# A minibinder against an Xcc1710-like domain, edit by edit

Let's begin with the surface the binder covered. On the target, an Xcc1710-like domain-containing protein from Zetaproteobacteria, it ran from a loop along a helix and across neighbouring strands toward another helix, mixing hydrophobic side chains with charged ones. All structures and binding changes described here were predicted by a computational model, and none was observed in an experiment.

The target sequence: MKGDISAQLPTGTLLFSAYDDAYLKLNEQIHHSGLIIHANVITAPWSPTCLSDVRLQDLAPIIASPPEVILLGTGRMTAFPNHEILDYMAEHHIGFECMDTRAAARTYNILVGEGRTVSAAMLLPGAKQ

The starting binder, 73 residues long: MSFSDYSAEDLKKYLLSFLEDSKFGFFTQNILQYLIDNGEIDKDLAEQILEIFDRKGDPEKYAKYYEILKKYL

Each design was made from, and compared with, the best one so far, which I'll call the parent.

## 1. Y6F

Binder Y6 sat in a loop, lying against target H83 and L86 and hydrogen-bonding to the backbone of P81. Introduced into the binder, Y6F improved the predicted affinity, and the edit was kept. F6 gave up the hydrogen bond but added contact with target F80, so hydrophobic packing probably mattered more here than the hydroxyl.

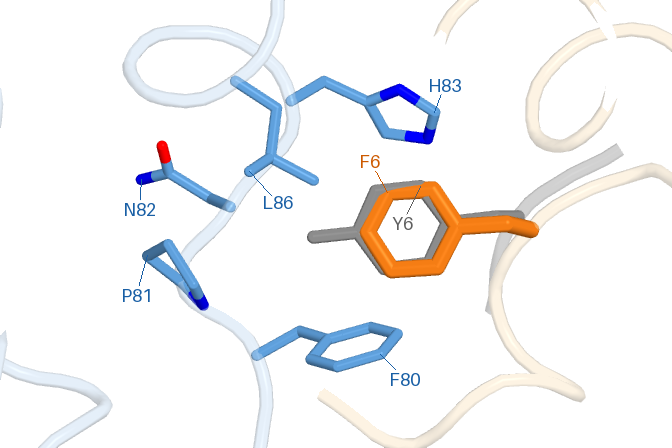
Y6F, with the old side chain in gray, the new one in orange, and target F80, P81, N82, H83 and L86 in blue. These views use one predicted model apiece and draw its polar contacts as dashes; the text goes by what most predictions agree on, which may be fewer bonds.

## 2. F18Y

In the binder's first helix, F18 rested on target M89, A90 and F96. In the F18Y variant, predicted recognition of the target was poorer, and the parent stayed. The complex could not be modelled reliably, but a hydroxyl may have been costly to bury among such nonpolar neighbours.

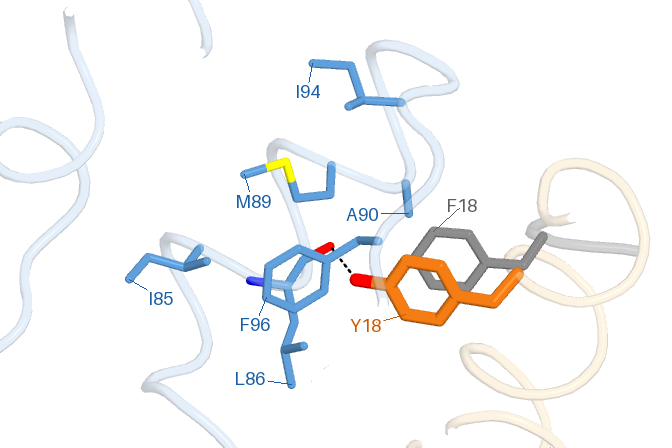
F18Y beside target L86, M89, A90 and F96.

## 3. Y14H

One turn earlier, binder Y14 lay against target L86 and D87 and hydrogen-bonded to H83 and D87. The computed verdict on Y14H was much worse binding, so it was dropped. No dependable structure emerged; perhaps the smaller, more polar ring covered L86 poorly.

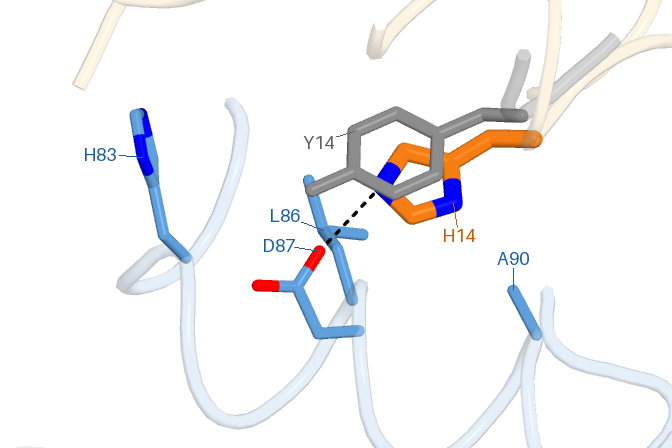
Y14H beside target H83, L86, D87 and A90.

## 4. Y14F

Y14F kept the ring of that same tyrosine and removed the hydroxyl, its means of hydrogen-bonding to target H83 and D87. Applied to the parent, it disfavored modelled binding and was set aside. Again the geometry was uncertain, though a milder loss than with histidine suggested that the hydrophobic ring and its polar group both contributed.

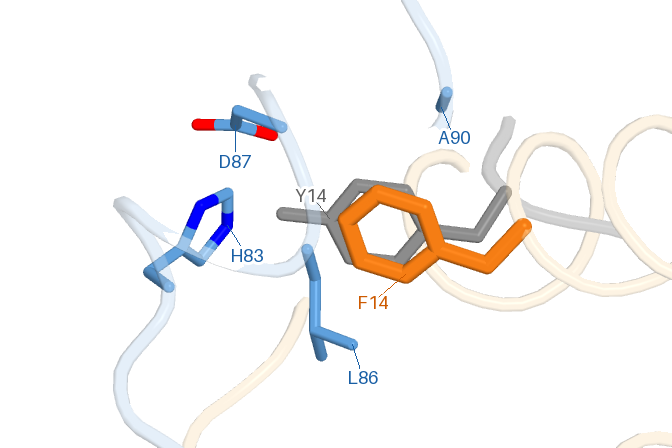
Y14F with target H83, L86, D87 and A90.

## 5. Y14W and F27M

Here binder Y14, the partner of target H83, L86 and D87, became tryptophan, while F27 in the second helix became methionine. F27 had touched target F80, L86, E97 and C98, with a backbone hydrogen bond to E97. The pair was predicted to leave binding about unchanged, and the parent was retained.

W14 still hydrogen-bonded to D87, M27 traded L86 for target F96, and binder G25 gained a backbone hydrogen bond to E97. Tryptophan plausibly supplied both ring and donor, although the two edits could have offset each other.

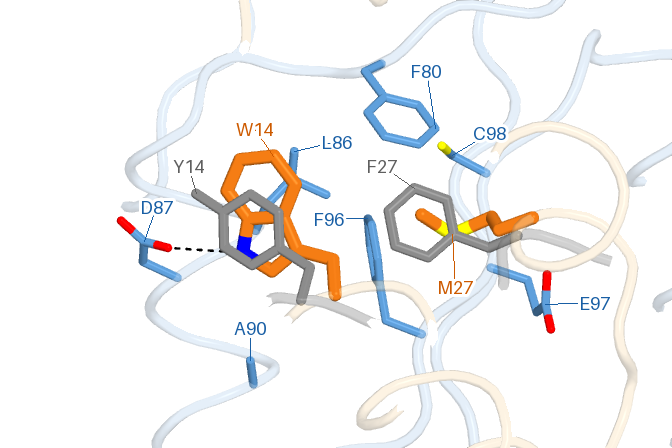
Y14W and F27M among target F80, L86, D87, F96, E97 and C98.

## 6. F3I

Back in the binder's opening loop, F3 leaned on target F80. Introducing F3I gave a better predicted affinity, and this design became the parent. I3 touched the same residue, while binder Y14 lost its hydrogen bond to target H83. These contacts did not explain the gain.

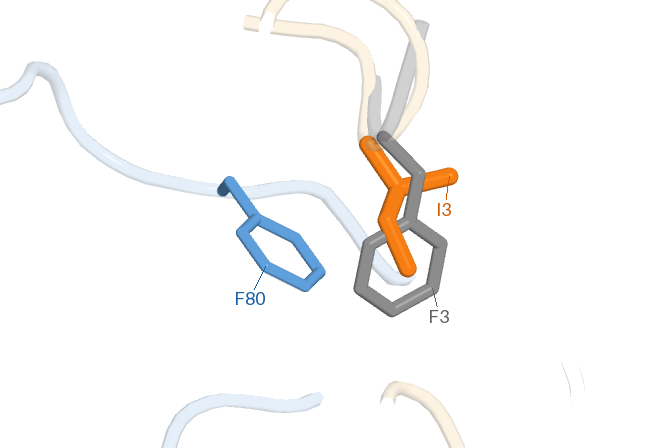
F3I next to target F80.

## 7. F24G

In the loop between the binder's first two helices, F24 lay across target E97, T107 and L111. In the F24G variant, modelled recognition was better, and the edit was carried forward. G24 only grazed E97, so added contact was not the explanation. Glycine may have let the loop take a less strained shape.

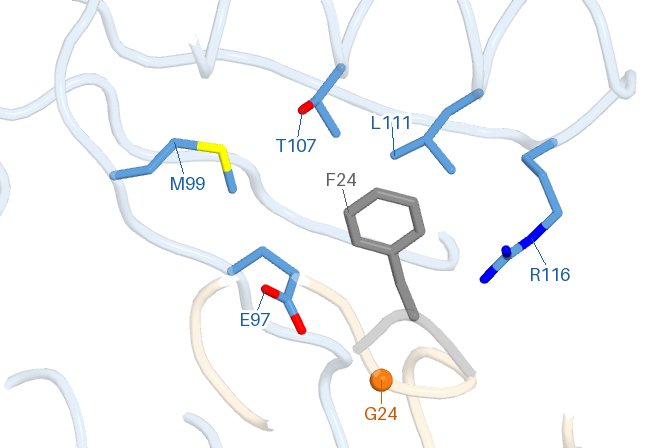
F24G near target E97, M99, T107, L111 and R116.

## 8. M1Q

The binder's first residue, M1, touched target N82 and made a backbone-to-backbone hydrogen bond with F80. For M1Q, the prediction was that binding held steady, and the parent stood. Q1 lost the N82 contact but kept the hydrogen bond, suggesting that the main chain mattered most here.

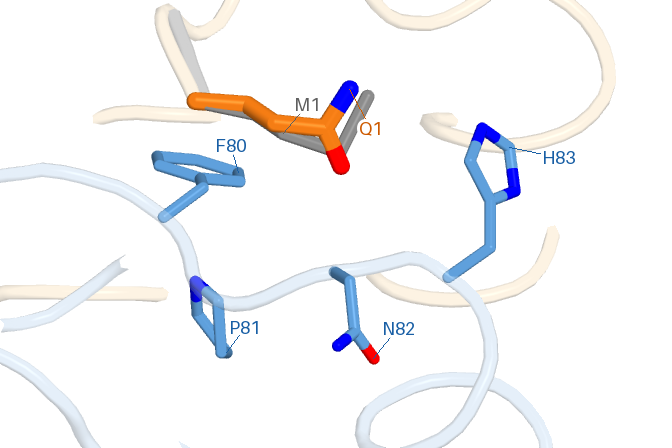
M1Q alongside target F80, P81, N82 and H83.

## 9. S22V and G25N

Two binder loop residues changed together. S22 had touched target G95 and hydrogen-bonded to E97 and, through backbone, to R116; G25 had a backbone hydrogen bond to E97. Applied to the parent, S22V with G25N was predicted to disfavor binding, and neither was kept.

Both new residues touched E97, and V22 still met G95, but those hydrogen bonds were gone. Their loss was the likely cost, though neither edit could be singled out.

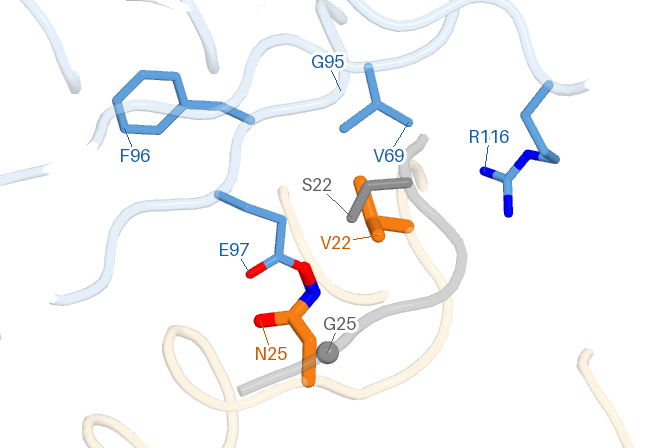
S22V and G25N near target G95, F96, E97 and R116.

## 10. L11F

L11, in the binder's first helix, only brushed target F80. Against the parent, L11F was predicted to make a far poorer binder, and it was discarded. F11 settled onto F80, but binder I31 lost its own contact there. The larger ring seemed to crowd a spot that was already filled.

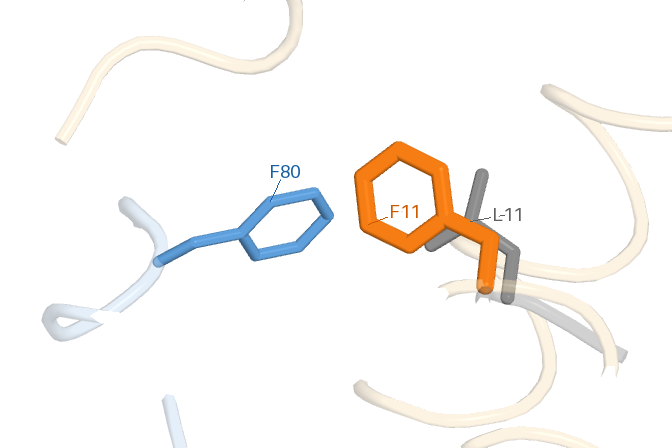
L11F next to target F80.

## 11. F27Y

Binder F27 now sat among target F80, L86, F96, E97 and C98, with its backbone hydrogen bond to E97. Introducing F27Y severely compromised the computed affinity, so phenylalanine stayed. Y27 lost both the F96 contact and that bond, although binder T28 gained a hydrogen bond to E97. The largely nonpolar pocket probably could not house a hydroxyl without shifting the residue.

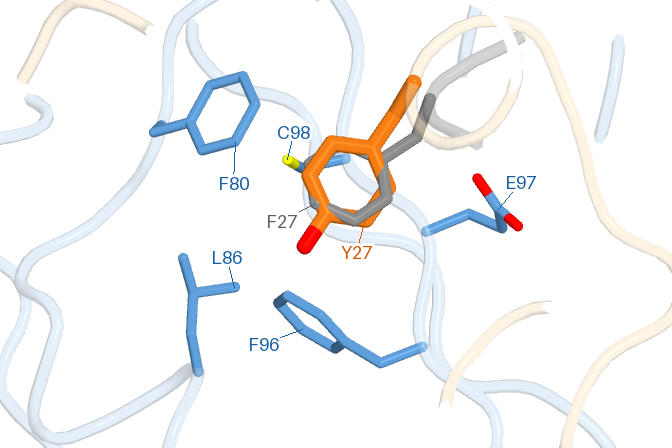
F27Y among target F80, L86, F96, E97 and C98.

## 12. I31R

A turn further along the binder's second helix, I31 rested against target F80. In the I31R variant, predicted recognition was far poorer, and the parent remained. There was no trustworthy structure to inspect, but a long, charged side chain presumably suited the hydrophobic cluster around F80 badly.

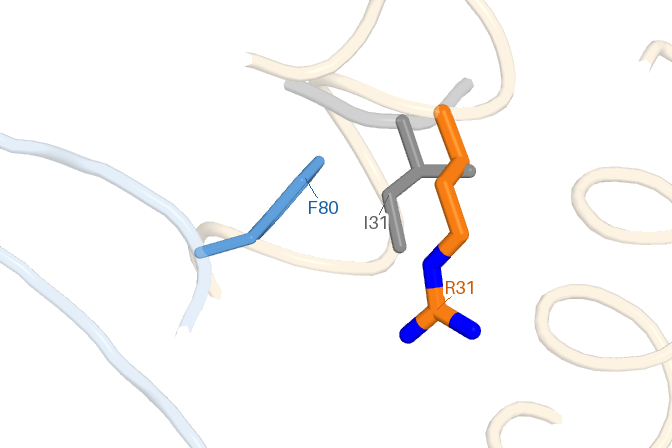
I31R beside target F80.

## 13. F26P

At the start of that helix, binder F26 touched target T78 and M99. The computed verdict on F26P was essentially steady binding, so the parent was unchanged. P26 held on to M99 alone. Proline is often comfortable in a helix's first turn, which may have made the ring dispensable.

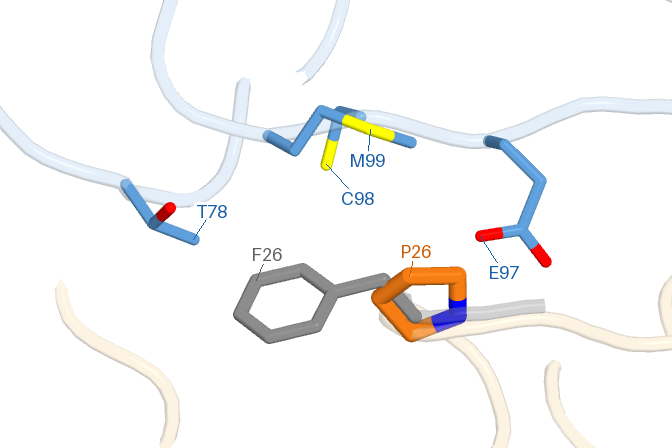
F26P with target T78, E97, C98 and M99.

## 14. D5A

D5, in the binder's opening loop, had no lasting contact with the target. Applied to the parent, D5A was neutral for predicted binding and was not adopted. A5 just reached target H83, so the position was probably too peripheral to matter much.

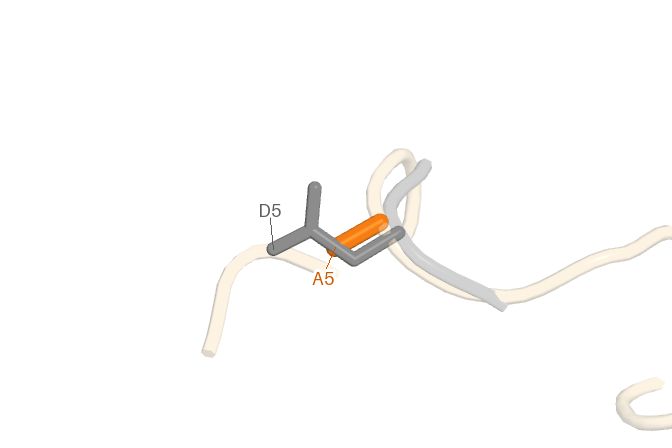
D5A, with no target residue near enough to be drawn.

## 15. F27D

F27D put a short, acidic side chain in place of the binder ring that lay among target F80, L86, F96, E97 and C98. It was predicted to leave a much poorer binder and was rejected. The binder could not be placed with confidence; burying a negative charge near E97 while emptying a hydrophobic pocket was the likely penalty.

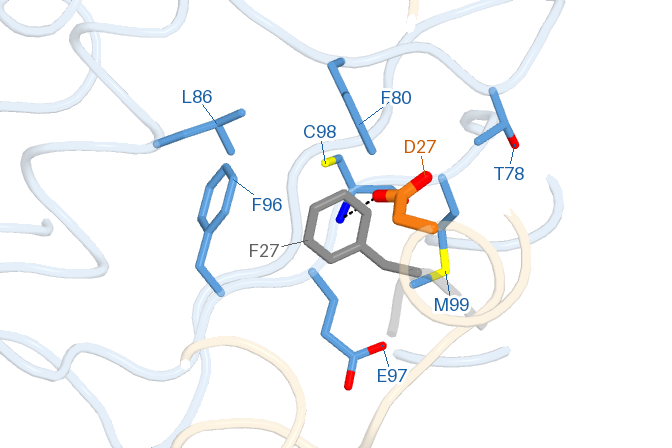
F27D among target F80, L86, F96, E97 and C98.

## 16. K23F

Binder K23, in the loop between the helices, made only glancing contact with target R116. Introduced into the binder, K23F improved the modelled affinity, giving a new parent. F23 lay against target V69, E97, T107 and L111. It apparently buried a hydrophobic patch that lysine had left unused, much of it surface that binder F24 had once touched.

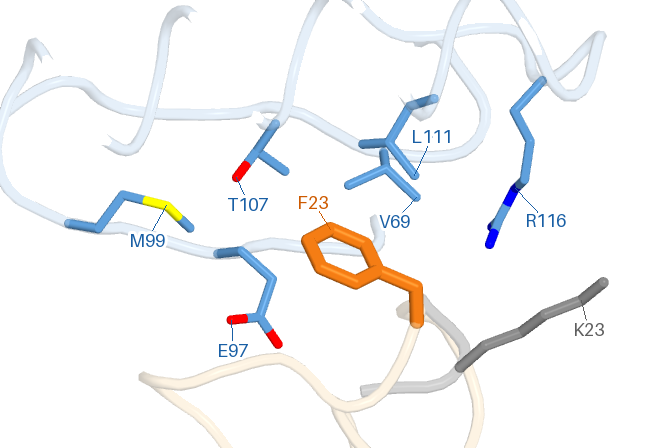
K23F near target V69, E97, T107, L111 and R116.

## 17. F23Q

F23Q then exchanged that ring on target V69, E97, T107 and L111 for a polar amide. In this variant, computed recognition was far poorer, and F23 was retained. Q23 left the patch and touched target R116 instead. With lysine and glutamine both trailing phenylalanine, the benefit seemed to come from covering the patch rather than from removing a charge.

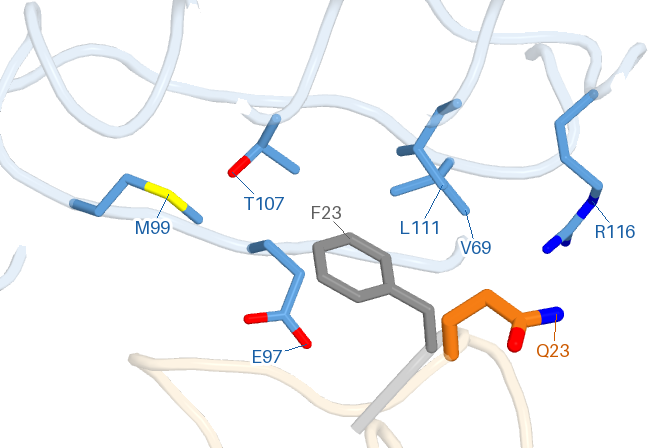
F23Q with target V69, E97, T107, L111 and R116.

## 18. F26P and F27L

In this parent, binder F26 only skimmed target E97, while F27 occupied the pocket of F80, L86, F96, E97 and C98. The predicted verdict on F26P with F27L was improved binding, and both were carried forward.

P26 met target M99, and L27 kept the backbone hydrogen bond to E97 and every pocket contact except L86. Binder T28 gained a backbone hydrogen bond to E97, and binder S22 switched its hydrogen bond from E97 to the backbone of F96. The helix may have seated better against the target strand. F26P alone had been neutral, but in an earlier parent, so the credit belonged to the pair.

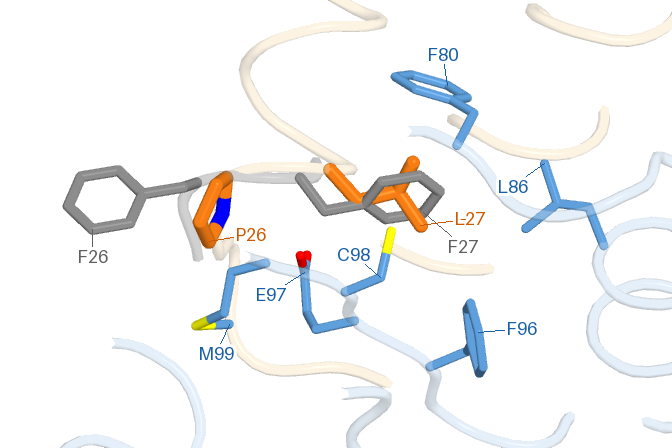
F26P and F27L among target F80, L86, F96, E97, C98 and M99.

## 19. F18D and I31V

Binder F18 covered target L86, M89, A90 and F96, and binder I31 touched F80. Applied to the parent, F18D with I31V disfavored predicted binding, and the pair was dropped.

V31 still reached F80, but D18 lost the ring's packing and brought its negative charge near target E97. Binder S17 and S22 lost their hydrogen bonds to the target backbone and M1 left target P81, while binder S22 and F23 gained bonds to E97. Aspartate looked the likelier cause, though the edits were not tested apart.

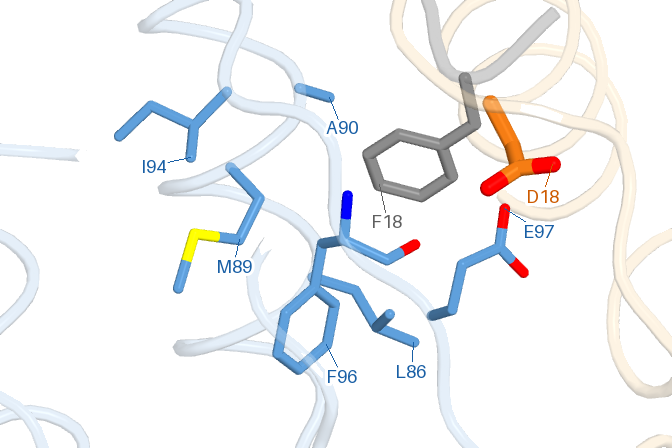
F18D beside target L86, M89, A90, F96 and E97.

## What this target wanted from a binder

The best design overall was design 18: MSISDFSAEDLKKYLLSFLEDSFGGPLTQNILQYLIDNGEIDKDLAEQILEIFDRKGDPEKYAKYYEILKKYL

It carried F3I, Y6F, K23F, F24G, F26P and F27L. Its interface was modelled with confidence, and it was predicted to bind far better than the starting binder.

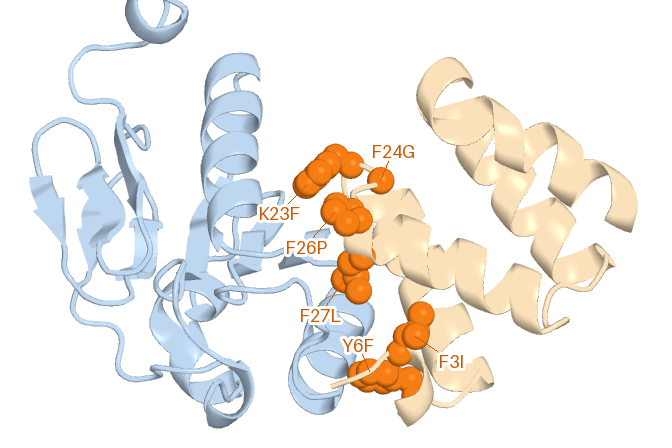
The whole final complex, with the target in pale blue, the binder in pale orange and the side chains that differ from the start as orange spheres.

So what should you take away? The predictions favored hydrophobic side chains of fitting size in three places. Binder I3, F6, L27 and I31 surrounded target F80, with L27 also reaching F96 and C98. Binder F18 covered target L86, M89, A90 and F96. And binder F23 covered target V69, L71, T107 and L111.

Around these, the predictions favored particular polar contacts. Binder position 14 did best with a large aromatic able to hydrogen-bond to target D87, which also formed a salt bridge with binder K13. Along the target strand, binder S22 bonded to the backbone of F96, while G25, L27 and T28 made backbone hydrogen bonds with E97. That stretch of the binder fared best with glycine at 24 and with proline and leucine together at 26 and 27. The side chains at 1 and 5 appeared to matter little.

Finally, the predictions argued against hydroxyls or acidic groups at binder positions 18 and 27, a polar residue at 23, arginine at 31, a bulky ring at 11, and loop edits that traded hydrogen bonds to the target strand for simple contact.